# Mutations at the interface of a minibinder and a CopG family regulator

The target was a CopG family transcriptional regulator from Chloroflexota, or possibly one domain of it. Its site was a largely helical surface that mixed nonpolar, polar and charged side chains, and the binder was a 94-residue minibinder.

Target sequence: MAESGFAAIQRSQIEITIGELLLSSDYYMRESIVERLRHMIAHADPSLDISKLSEAAREELVEVGLLPEQ

Starting binder: SEIEELEELLEEIVAELPSPKHQALLRLSFENLIEAMRELERRPSREALHLVRQAKGFVGRRMNLIGVSQATRARRRRIVNRSLDRIEAEHLPA

This is the structural model for those sequences.
């Protein structure tokens, strides 16, 4: 299934949110951002292509438990 | 159009930012907002409306972090809200 334009926009928003996570050192702030990411991923269009996220973004998702280890 | 107004606003803001990093961060969030607004115009839906509202939030947080003036932030809000209100009224009745 090819990634839709809608899904690509969602993926960009996930990328932006991960950028916010990478800049945060506060435990409660980080947990809040992780919960936002979990919700965004869970409600993402099925055509969203995770492999198109940056490598840094995918690594951070693995680190916080939102993506299985590769 | 509202998208053209946002493109003009972005260029006005980045012209005044001294940091290329701040410029790049703001461009990324504005591009996401503009693409979300294009999707909403192409295929009006509650999901696309939510996508635009999320994008608006990202831009707002970036503007706050960078220290963009309240007047400029208000201008962005008016442009986006005008588009959202029109599309919701015309295409997404309650």

Binder helices 2 and 3 initially lay against target Phe6, Ile9, Gln13 and Ile16, with a salt bridge to target Glu20. All structures were computed, and each mutation's effect was inferred from them rather than measured. Every trial was made from, and compared with, the incumbent, the best design up to that point.

## The surface around target Phe6

In trial 1, E39G + L51M left predicted binding about unchanged. Glycine gave up the contacts of binder Glu39 with target Phe6 and Ile9. Met51 still reached target Ile9 and Gln10, but not Phe6 or Gln13 as leucine had, and the salt bridge to Glu20 disappeared. The contacts did not explain why these losses were tolerated, and the starting design was retained.

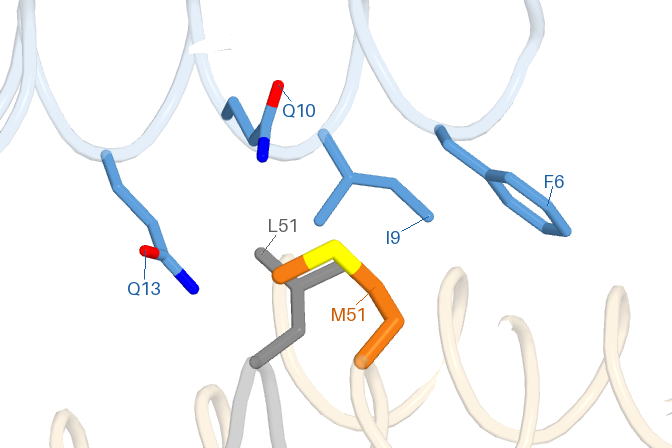
L51M beside target Phe6, Ile9, Gln10 and Gln13, with the old side chain gray, the new one orange and target residues blue. Here and below, any dashes link polar atoms that lie close in one sampled model; the description keeps to bonds found in a majority of the models.

Trial 2, L51R, produced a large predicted loss. Binder Leu51, in helix 3, had rested against target Phe6, Ile9, Gln10 and Gln13, whereas the arginine variant could not be placed reliably on the target. A long, charged side chain probably suited this partly nonpolar patch poorly.

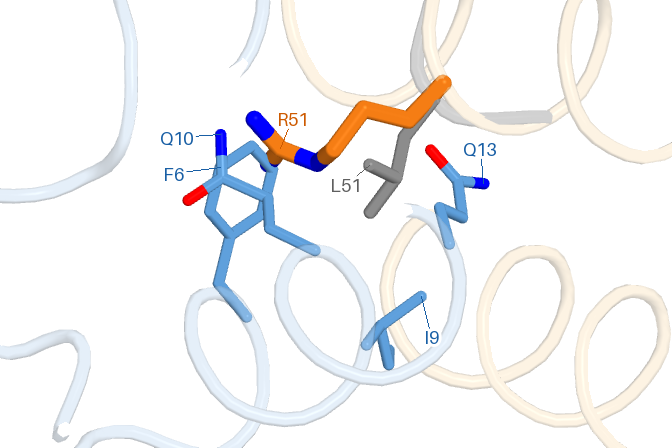
L51R laid onto the earlier design's pose, near target Phe6, Ile9, Gln10 and Gln13.

E47R + R62Q, in trial 3, gave a large predicted gain and was carried forward. Binder Arg47 preserved the glutamate's contact with target Phe6 and added a salt bridge to Asp45, in a target loop. Further along helix 3, Arg62 had only grazed target Ile16, while Gln62 hydrogen-bonded to Glu20. Binder Leu25 also reached target Gly19 and Leu23. Better charge matching at Asp45 plausibly helped, but neither mutation was tested alone.

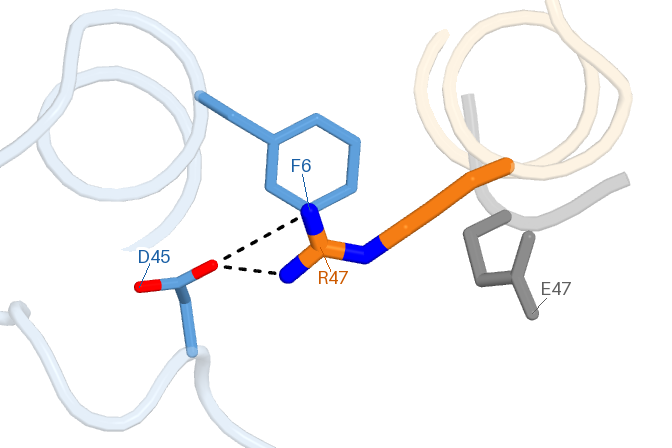
E47R with target Phe6 and Asp45.

## Target Glu20, Asp45 and their neighbors

Trial 4, R61Q, was predicted to destabilize the complex. Binder Arg61, in helix 3, had formed the salt bridge with target Glu20 while lying against the like-charged Arg36. Glutamine made only a hydrogen bond to Glu20. The ion pair and the longer side chain's packing thus appeared to outweigh any repulsion from Arg36.

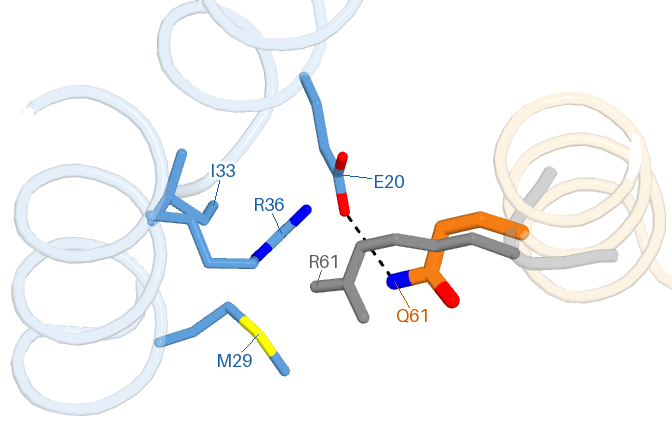
R61Q with target Glu20, Met29, Ile33 and Arg36.

A predicted loss followed K21E + R47H in trial 5. In binder helix 2, Glu21 touched target Leu23 just as lysine had. His47 stayed against target Phe6 but lacked the salt bridge to Asp45, as expected of a shorter, mostly neutral residue. That missing pair was a likely cause, although the charge reversal at position 21 could have contributed.

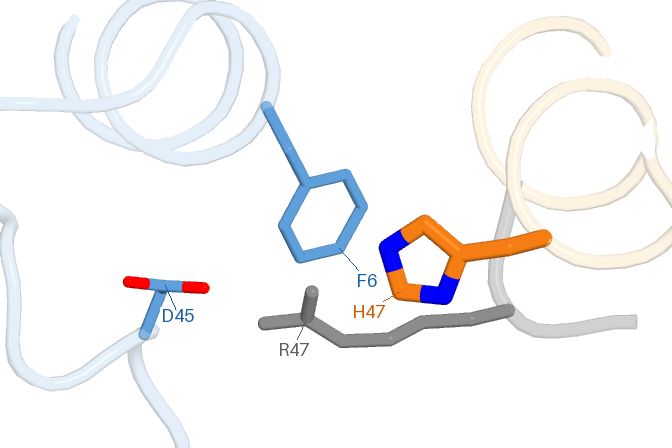
R47H with target Phe6 and Asp45.

In trial 6, K21Y + R61F was predicted to destabilize the complex greatly. Binder Tyr21 maintained the contact with target Leu23. Phe61 lay against target Arg36 but could not replace arginine's salt bridge to Glu20, and binder Asn32 lost contact with target Ile16. The result was consistent with a need for positive charge at position 61, without isolating it.

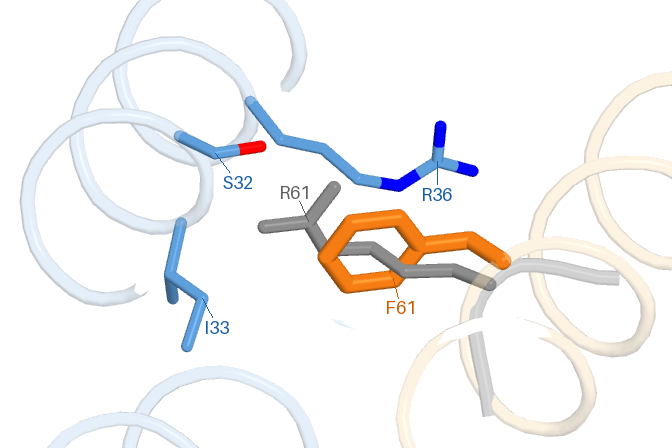
R61F near target Ser32, Ile33 and Arg36, with the old binder laid onto the new pose.

Trial 7 combined L25W + L65E, for a large predicted loss. In binder helix 2, Trp25 retained leucine's contacts with target Glu20 and Leu23 but not Gly19. In helix 3, Leu65 had made no consistent contact, whereas Glu65 brought a negative charge close to target Glu20, and binder Gln62 lost its hydrogen bond there. Repulsion, the bulky indole or both may have been responsible.

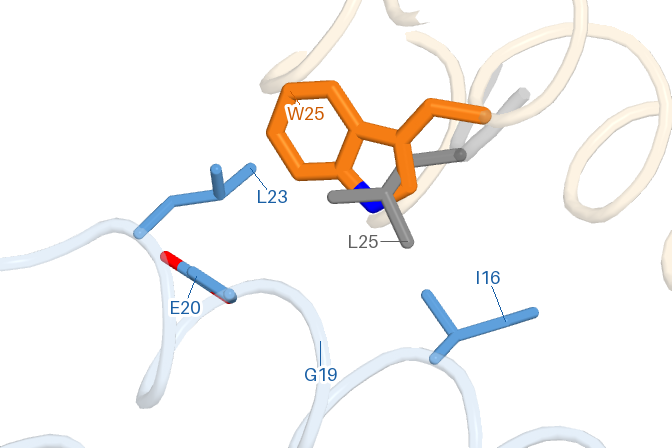
L25W with target Ile16, Gly19, Glu20 and Leu23.

K21W + L65K made no clear predicted difference in trial 8 and was not kept. Binder Trp21 met target Leu23, like every residue tried at that position. Lys65, replacing the uninvolved leucine, formed a salt bridge with target Glu20. Because binder Arg61 already paired with that carboxylate, another positive partner may have added little.

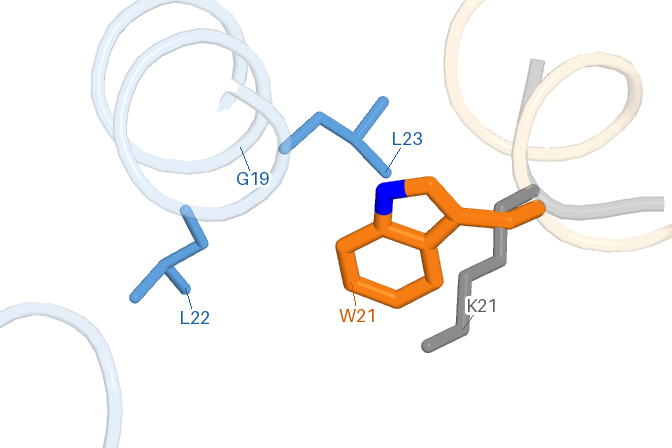
K21W with target Gly19, Leu22 and Leu23.

Trial 9, L25Y + F58Q, was also predicted to be about neutral, and the incumbent stood. Binder Tyr25 touched target Gly19 but lost leucine's contacts with Glu20 and Leu23. In helix 3, Phe58 had lain against target Gln13, Ile16 and Met40. Gln58 still met Ile16 and hydrogen-bonded to Thr17 and the Gln13 backbone, so polar contacts may have offset lost packing.

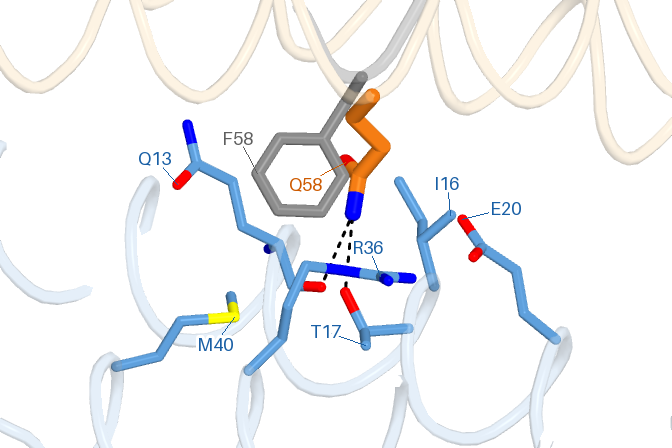
F58Q with target Gln13, Ile16, Thr17 and Met40 among the surrounding residues.

## The helical face around target Ile9 and Gln13

L51Y led to a predicted loss in trial 10. Like the incumbent's leucine, binder Tyr51 touched target Phe6 and Ile9, and it added packing and a hydrogen bond with Gln10. However, binder Glu35 and Glu39 both lost contact with Ile9. The larger ring may have disturbed the fit of neighboring helix 2, at a cost that the new bond did not repay.

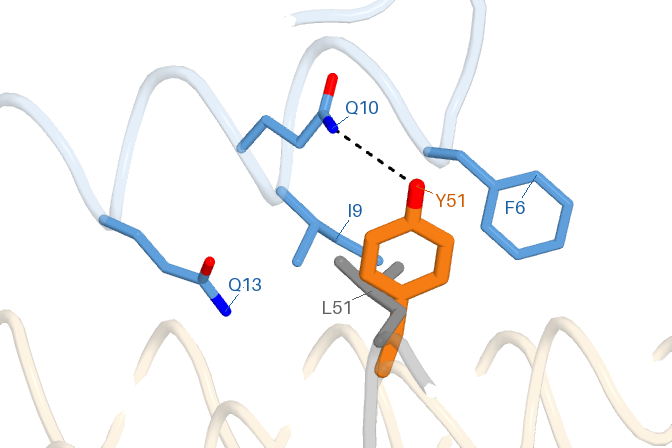
L51Y with target Phe6, Ile9, Gln10 and Gln13.

In trial 11, A36K + Q54E caused a large predicted loss. Binder Ala36, in helix 2, had been marginally in contact with target Ile9, as had Gln54, in helix 3, with target Gln13. The variant had no dependable binding geometry from which to read new contacts. Crowding by lysine or a poorly accommodated glutamate charge were both possible explanations.

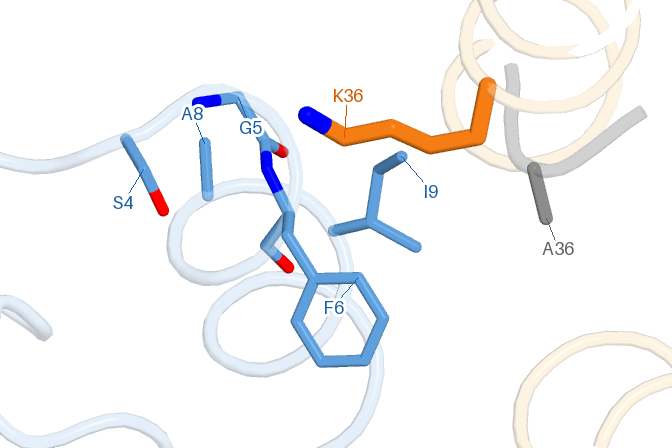
A36K laid onto the earlier design's pose, near target Phe6, Ala8 and Ile9.

N32W + R47K was predicted to destabilize the complex severely in trial 12, and its placement on the target was uncertain. Binder Asn32, in helix 2, had hydrogen-bonded to target Gln13 and the Ile9 backbone while touching Ile16. Tryptophan was unlikely to reproduce that compact arrangement. Lys47 conserved the charge that had paired with target Asp45, making Trp32 the likelier cause, though this was not established.

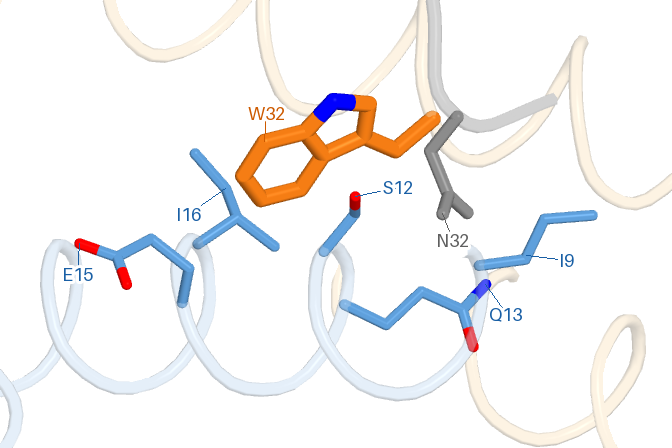
N32W with target Ile9, Ser12, Gln13 and Ile16.

## Along binder helices 2 and 3

Trial 13, E35D + F58A, was predicted to stabilize the complex and became the incumbent. Binder Asp35 kept the glutamate's contact with target Ile9. Ala58 gave up the ring's packing against target Gln13, Ile16 and Met40, only brushing Ile16 and Glu20. Binder Asn32 regained a hydrogen bond to target Ser12, Glu39 regained Phe6 and Leu51 regained Gln10. In exchange, binder Leu25 lost target Gly19 and Leu23, and Gln62 lost its bond to Glu20. The smaller side chains may together have let the helices settle more favorably.

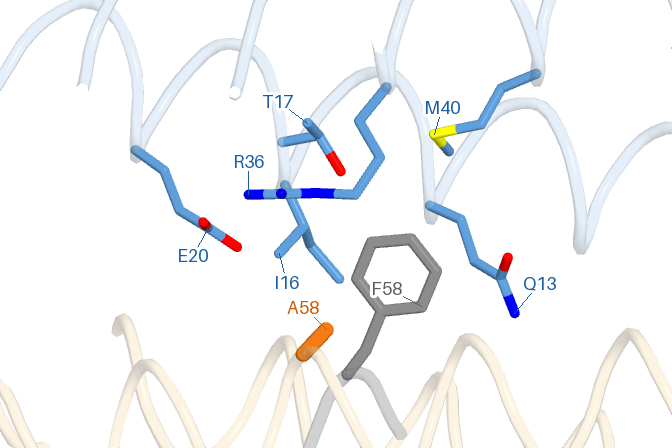
F58A with target Gln13, Ile16, Glu20 and Met40 among the surrounding residues.

R47V + R61G brought a large predicted loss in trial 14. Binder Val47 still touched target Phe6 but could not pair with Asp45, and Gly61 lost arginine's contacts with target Glu20 and Arg36. Removing both salt bridges probably accounted for much of the effect, and glycine may also have weakened helix 3.

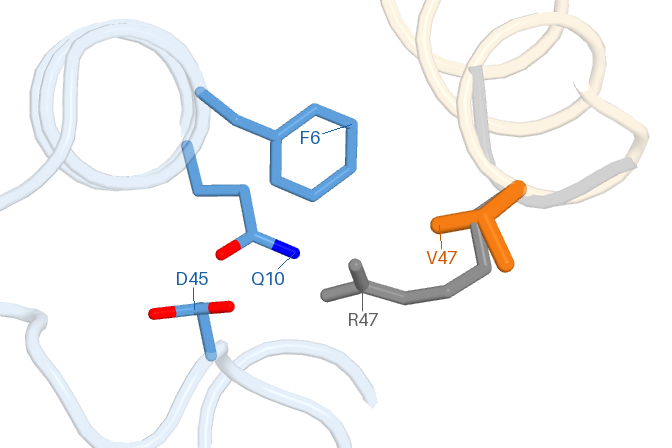
R47V with target Phe6, Gln10 and Asp45.

For D35E + L51R, in trial 15, the predicted loss was large, and no reliable complex emerged. Binder Asp35 had touched target Ile9, and Leu51 had covered Phe6, Ile9 and Gln10. Glu35 merely restored a residue tolerated earlier, whereas Arg51 alone had been similarly disruptive in trial 2, so the arginine was the probable cause.

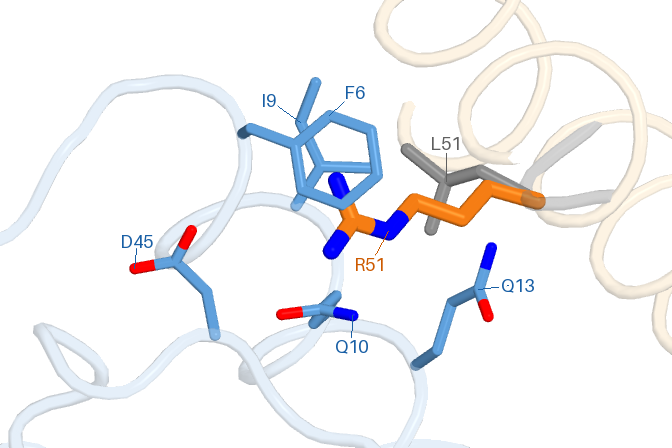
L51R laid onto the earlier design's pose, near target Phe6, Ile9, Gln10 and Gln13.

In trial 16, L49A yielded a predicted gain and was kept. Neither leucine nor alanine at this position in binder helix 3 contacted the target consistently. Elsewhere, binder Leu25 gained contacts with target Ile16, Gly19 and Glu20, while Glu39 lost Phe6. An indirect adjustment of the helices was possible, but no contact at position 49 explained the result.

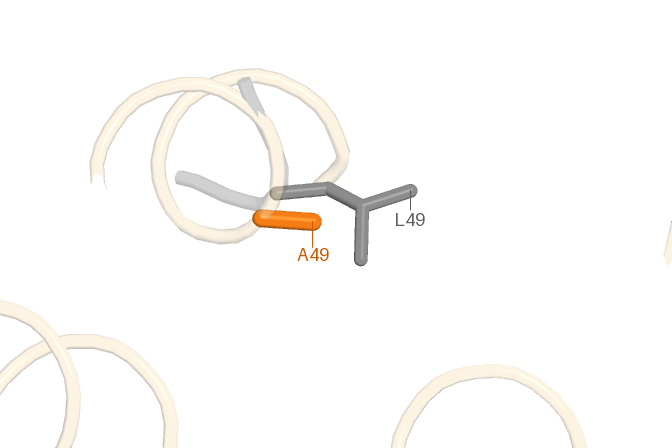
L49A, with no target residue close enough to be drawn.

## The resulting interface

The best design carried E35D + E47R + L49A + F58A + R62Q. It showed a large predicted gain over the start, and its interface was modelled with confidence.

Final binder: SEIEELEELLEEIVAELPSPKHQALLRLSFENLIDAMRELERRPSRRAAHLVRQAKGAVGRQMNLIGVSQATRARRRRIVNRSLDRIEAEHLPA

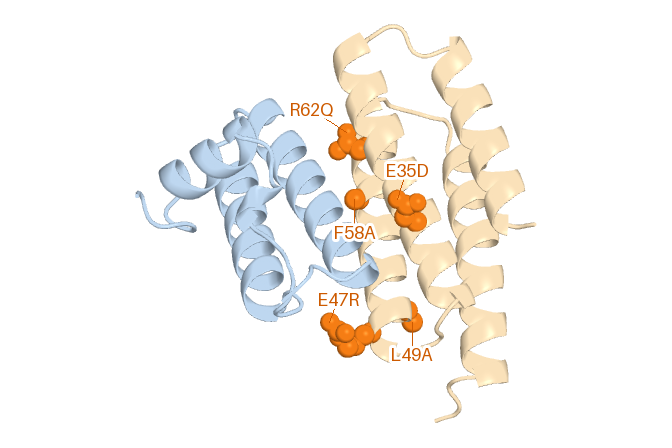
The whole final complex, with the target pale blue, the binder pale orange and side chains that differ from the start as orange spheres.

The predictions favored a binder with a compact nonpolar residue at position 51, against target Phe6 and Ile9, and a small amide at position 32, hydrogen-bonding to target Ser12, Gln13 and the Ile9 backbone. Binder Leu25, Leu28 and Ser29 covered target Ile16, and Gln54 bonded to Gln13. Arginines at binder positions 47 and 61 were favored as partners for target Asp45 and Glu20. Small residues suited binder position 49 and, as a pair, positions 35 and 58.

The changes to avoid, by these predictions, were arginine or tyrosine at binder position 51 and loss of the positive charge at 61. Evidence from paired mutations only also argued against replacing binder Arg47, bulk at 32, lysine at 36 with glutamate at 54, and an acidic residue near target Glu20.